# Mutating a minibinder against DnaK

The target was the bacterial molecular chaperone DnaK.

Target sequence: MADDLTDAQHDALADKLHALEAALEAQLGSATGDGRPVALDTAFGRVSRVDAIQQQQMVKATRHRAQGRLIQVRAALDRVAAGDYGDCARCGDPIGFGRLDARPETPLCVGCQGEAEARRR

Starting binder and first template: SIAEEDFERLAAILSDLMKRAGMSESLREMILSYIRELYDEYPDSPQAEYYMADILEQAERLAADAESPSEALNIIMFIIAMMHEYFDN

Every structure here was computed, and every verdict on binding is a prediction from a modeled interface, not a measurement.

## Trial 1

Binder methionine 30 was changed to isoleucine, and phenylalanine 78 to aspartate. Met30 had rested against target Leu70 and Ile71, and Phe78 against target Arg90. Predicted binding was far weaker, and the template was kept. The variant could not be placed reliably on DnaK. Lost nonpolar packing is a plausible cause, but neither mutation was tested alone.

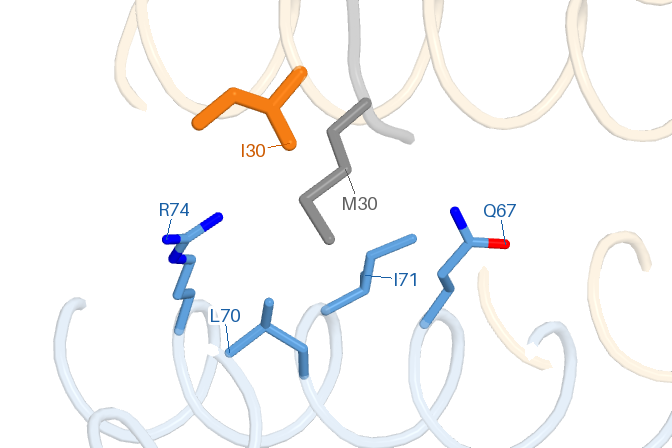
Methionine 30 (gray) to isoleucine (orange), with target Gln67, Leu70, Ile71 and Arg74 in blue. Throughout, dashed lines are the polar contacts of just the one model drawn; the description keeps to bonds found in a majority of the models.

## Trial 2

Binder methionine 77, which lay against target Ala75, Arg79 and Pro107, was mutated to aspartate. Computed binding went down, so the mutation was dropped. Asp77 formed a salt bridge with target Arg79 but gave up the packing. The charge pair probably could not repay the cost of putting a short, charged group in a partly nonpolar site.

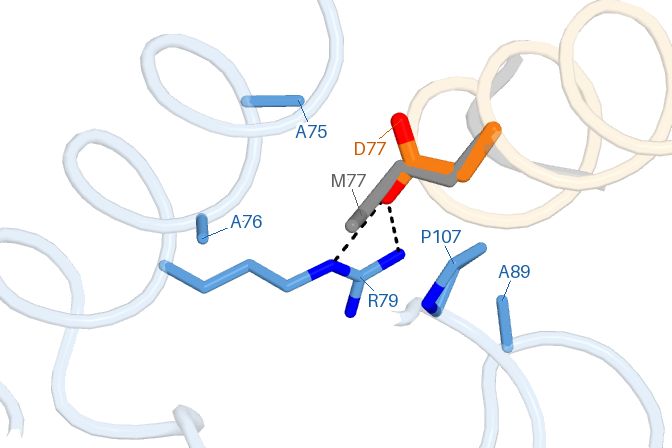
Methionine 77 to aspartate, beside target Ala75, Ala76, Arg79, Ala89 and Pro107.

## Trial 3

Binder glutamate 85 was changed to lysine. The glutamate had hydrogen bonded to target Gln113, formed a salt bridge with Arg120, and touched Ala116 and the like-charged Glu117. Predicted affinity was much lower, and the template stood. No dependable model of the complex emerged, though reversing the charge presumably turned attraction to target Arg120 into repulsion.

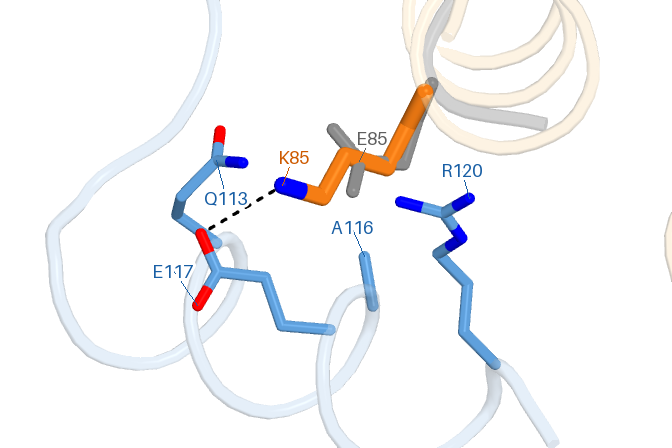
Glutamate 85 to lysine, with target Gln113, Ala116, Glu117 and Arg120.

## Trial 4

Binder tyrosine 51, which leaned on target Arg120 and hydrogen bonded to the backbone of Arg121, was mutated to phenylalanine. This was expected to hurt binding and was not kept. Phe51 still touched Arg120, but the hydrogen bond disappeared, as did the contacts of binder Gln47 and Tyr50 with Arg121. The hydroxyl seems to have helped hold the target's C-terminal tail.

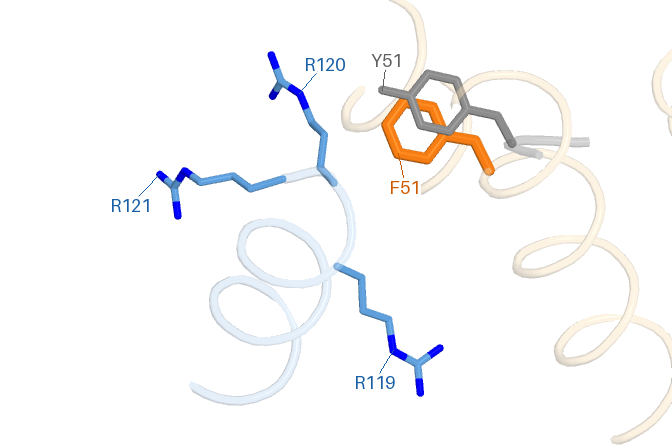
Tyrosine 51 to phenylalanine, near target Arg119, Arg120 and Arg121.

## Trial 5

Binder methionine 23 and leucine 27 were both changed to arginine. Met23 had only grazed target Asp78, while Leu27 lay against target Arg74. Predicted binding was about the same, and the template was retained. Both new arginines formed salt bridges with Asp78, but binder Arg27 also sat against the positive Arg74. That repulsion, along with contacts lost elsewhere, may have offset the gains.

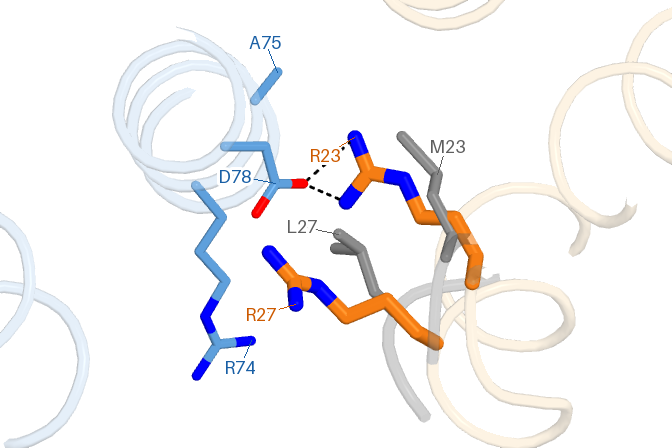
Methionine 23 and leucine 27 to arginine, with target Arg74, Ala75 and Asp78.

## Trial 6

Binder tyrosine 34, which covered target Gln67, Gly68 and Ile71, was mutated to histidine. Predicted binding was stronger, and this variant became the template. His34 kept those contacts and added target His64, while binder His84 gained a contact with target Gly68. The smaller ring may have let the binder settle closer to this target helix.

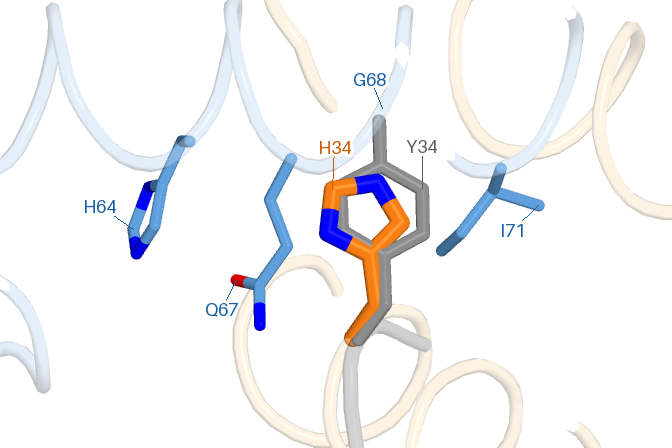
Tyrosine 34 to histidine, alongside target His64, Gln67, Gly68 and Ile71.

## Trial 7

Binder tyrosine 50, resting against target Arg121, was changed to isoleucine. Predicted affinity was lower, so the tyrosine stayed. Ile50 made no consistent contact with DnaK. Binder Gln47 and Tyr51 also lost their hydrogen bonds to the Arg121 backbone, with Tyr51 switching to that of target Arg120. A short, branched side chain probably could not support the tail as the ring had.

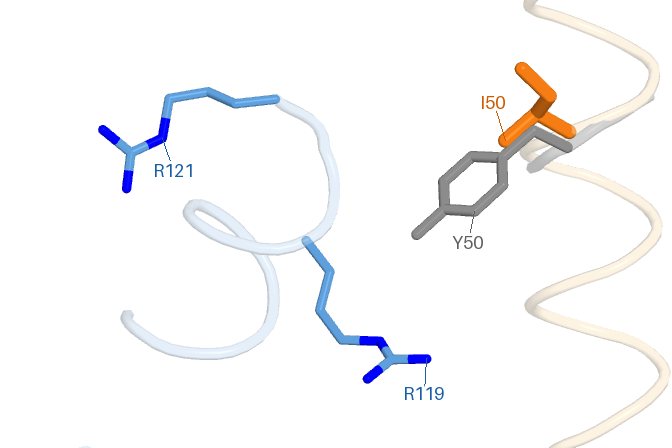
Tyrosine 50 to isoleucine, near target Arg119 and Arg121.

## Trial 8

Binder phenylalanine 87, which had no persistent contact with the target, was mutated to tyrosine. Computed binding went down sharply, and the mutation was discarded. The complex could not be modeled with confidence, and the contacts do not explain why. The added hydroxyl might have disturbed the binder's own packing.

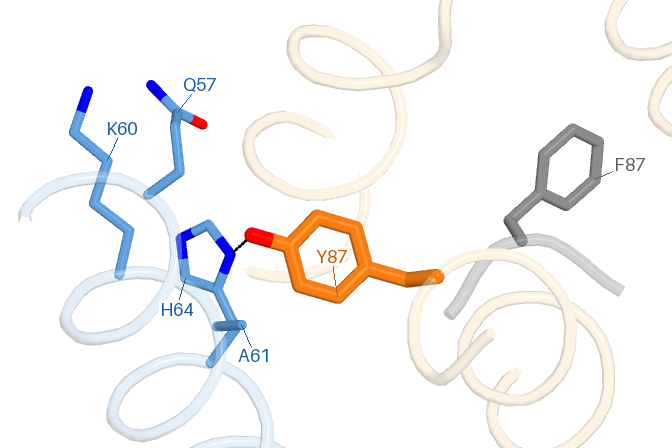
Phenylalanine 87 to tyrosine, with target Gln57, Lys60, Ala61 and His64.

## Trial 9

Binder phenylalanine 78, lying against target Arg90, was changed to tyrosine. Predicted binding was far stronger, making this the new template. Tyr78 kept the Arg90 contact and also reached target Leu108. The longer side chain probably fitted better between these two loop residues, enough to outweigh contacts lost elsewhere, including that of binder Ile80 with target Ile71.

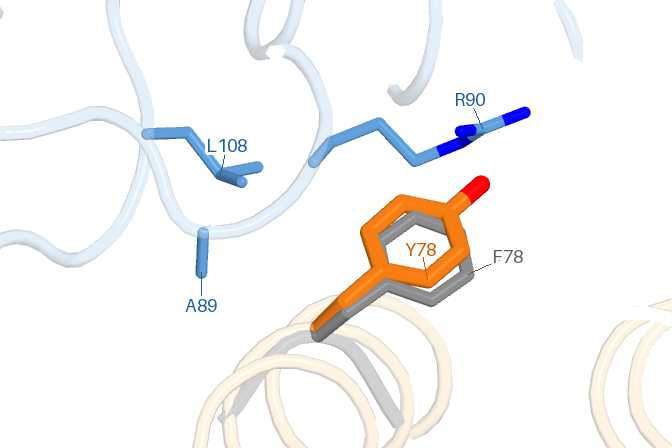
Phenylalanine 78 to tyrosine, beside target Ala89, Arg90 and Leu108.

## Trial 10

Binder tyrosine 78, now spanning target Arg90 and Leu108, was mutated to alanine. The change was expected to hurt binding badly, and Tyr78 was retained. The variant had no trustworthy placement on DnaK. A methyl group presumably could not fill the space the ring had occupied, a reading consistent with the loss of this ring in trial 1.

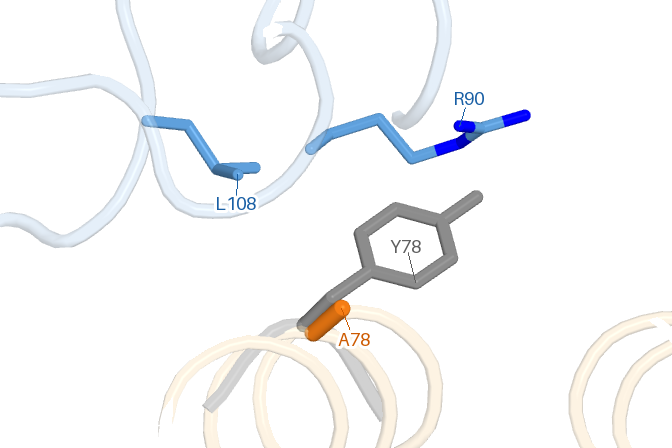
Tyrosine 78 to alanine, overlaid on the template's pose, with target Arg90 and Leu108.

## Trial 11

The binder's terminal asparagine 89, which touched target Arg120, was changed to glutamine. Predicted affinity hardly moved, and the template stayed as it was. Gln89 left Arg120 and only brushed target Arg65. Chain ends are often mobile, so the original contact was probably worth little.

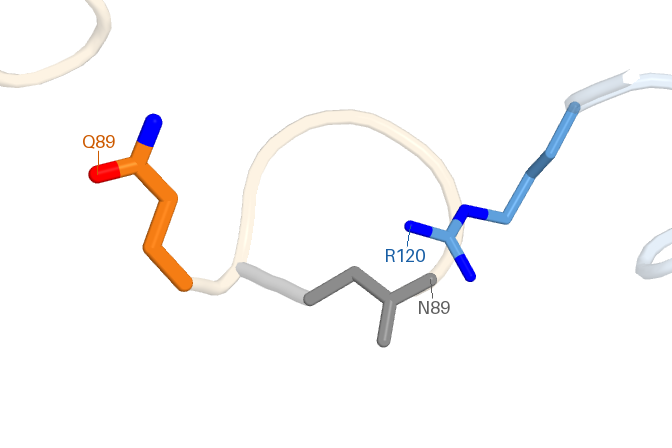
Asparagine 89 to glutamine, with target Arg120.

## Trial 12

Binder serine 70, a hydrogen bond partner of target Asp84, was mutated to lysine. Computed binding held roughly level, so the serine remained. Lys70 lay against Asp84 and formed a salt bridge with it, while binder Asn74 lost its hydrogen bond to target Arg79. The exchange of polar contacts appears to have been about even.

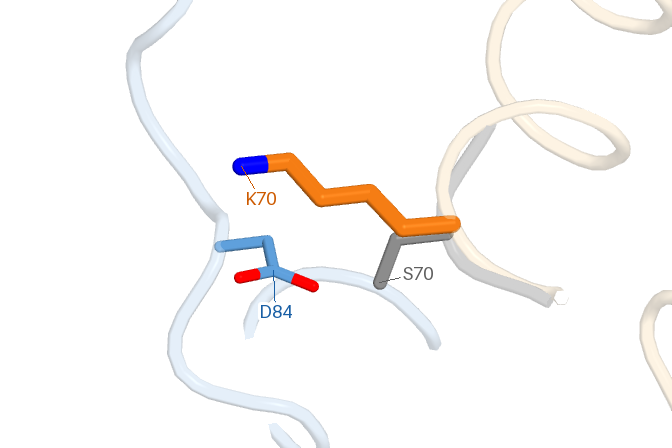
Serine 70 to lysine, next to target Asp84.

## Trial 13

Binder glutamate 85, still bonded to target Gln113 and Arg120 and touching Ala116 and Glu117, was changed to tyrosine. Predicted binding was weaker, and the template was unchanged. Tyr85 kept the packing against Ala116 and Glu117 but made neither the hydrogen bond nor the salt bridge. Together with trial 3, this suggests that the site favored a carboxylate and tolerated a neutral ring better than a positive charge.

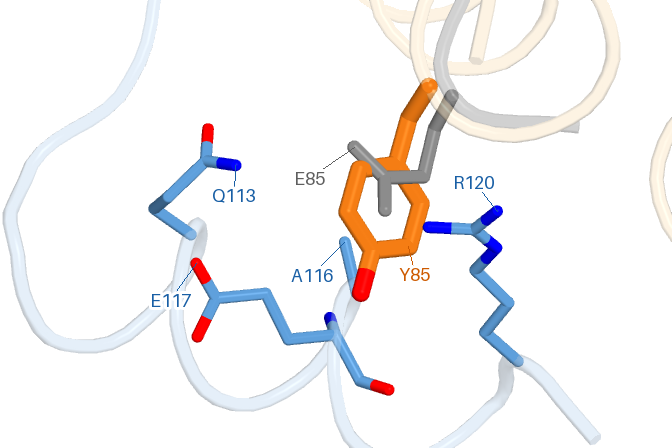
Glutamate 85 to tyrosine, with target Gln113, Ala116, Glu117 and Arg120.

## Trial 14

Binder leucine 27 was mutated to phenylalanine, and glutamate 41 to arginine. Leu27 had touched target Arg74, while Glu41 had formed a salt bridge with target Lys60 and a hydrogen bond with His64. Computed binding went up, and both mutations entered the template.

Phe27 reached target Ile71 as well as Arg74, whereas Arg41 merely skimmed His64. Binder His34 gained hydrogen bonds to target His64 and Gln67, and binder Glu37 lost its bond to His64. Broader packing by the ring may have helped, but the two mutations' effects could not be separated.

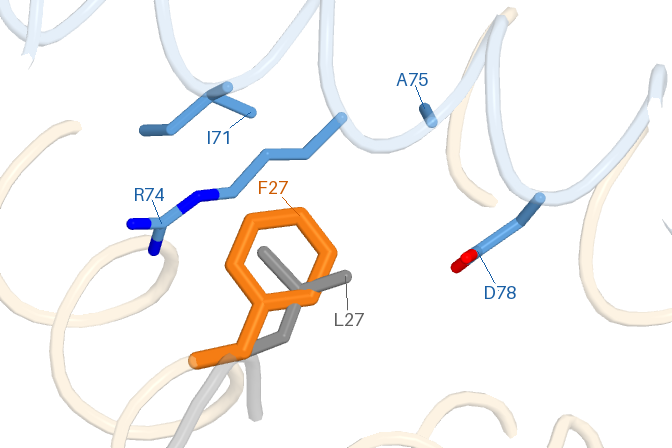
Leucine 27 to phenylalanine, beside target Ile71, Arg74, Ala75 and Asp78.

## Trial 15

Binder methionine 77, seated against target Ala75, Arg79 and Pro107, was changed to leucine. Predicted affinity was essentially unchanged, and the methionine was kept. Leu77 still touched Ala75 and Pro107 but traded Arg79 for target Ala89. Set beside the aspartate of trial 2, this implies that nonpolar bulk mattered more than exact shape.

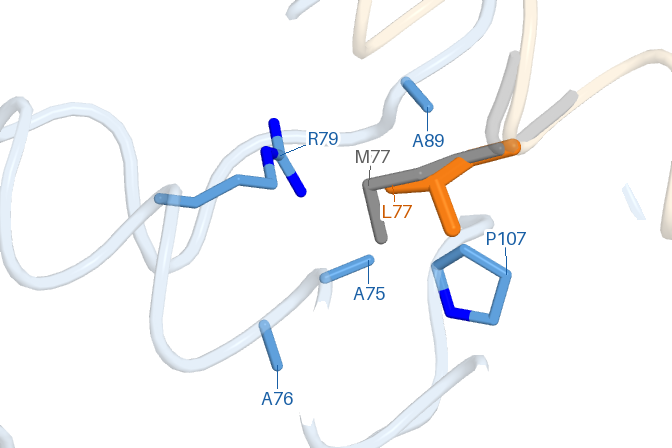
Methionine 77 to leucine, with target Ala75, Ala76, Arg79, Ala89 and Pro107.

## Trial 16

Binder arginine 41, in only glancing contact with target His64, was mutated to glutamine. The change was expected neither to help nor to hurt, and Arg41 stayed. Gln41 had no lasting target contact. Binder His34 lost its hydrogen bonds to target His64 and Gln67, while binder Glu37 regained its bond to His64. These arrangements seem interchangeable, so the predicted gain in trial 14 more likely came from adding Phe27, removing Glu41, or both.

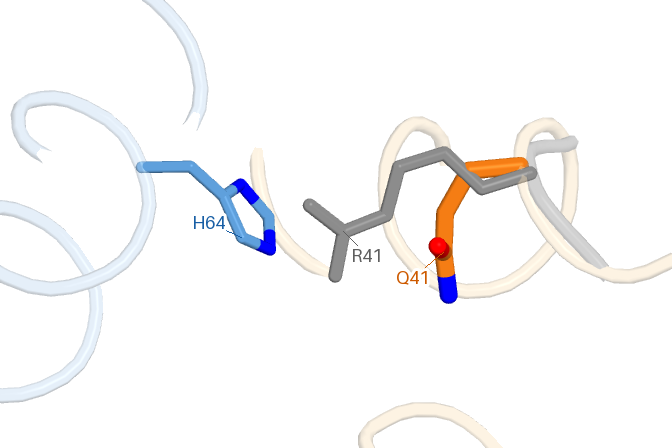
Arginine 41 to glutamine, near target His64.

## What DnaK wants from a binder

The best design was the template from trial 14, with far stronger predicted binding than the start and a confidently modeled interface. It carried leucine 27 to phenylalanine, tyrosine 34 to histidine, glutamate 41 to arginine and phenylalanine 78 to tyrosine.

Final sequence: SIAEEDFERLAAILSDLMKRAGMSESFREMILSHIRELYDRYPDSPQAEYYMADILEQAERLAADAESPSEALNIIMYIIAMMHEYFDN

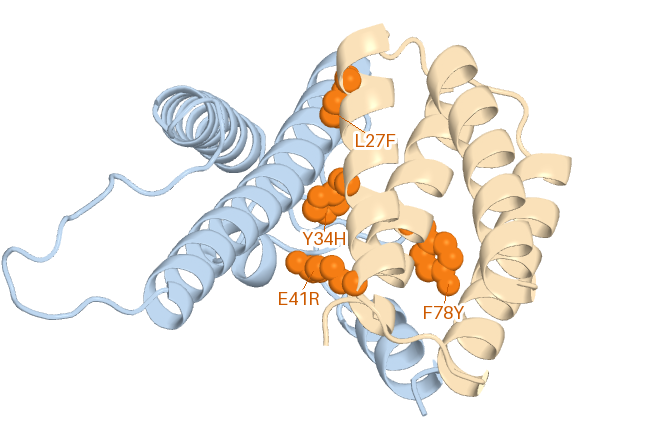
The final complex, with DnaK pale blue, the binder pale orange and the mutated side chains as orange spheres.

Along the target helix from His64 to Arg74, the predictions favor histidine over tyrosine at binder position 34, with nonpolar residues at 27, 30 and 31 around target Ile71. They favor methionine or leucine at binder position 77, against target Ala75 and Pro107, and especially tyrosine at 78, between target Arg90 and Leu108. Near the target's C terminus, they favor glutamate at binder position 85, pairing with target Gln113 and Arg120, and tyrosines at 50 and 51 against the arginine-rich tail.

The predictions argue against aspartate at binder position 77, a small residue at 78, loss of the negative charge at 85, and tyrosine in place of Phe87. New salt bridges from positions 23, 27 and 70 brought no predicted gain, suggesting that this surface rewards well-fitted rings more than extra charge pairs.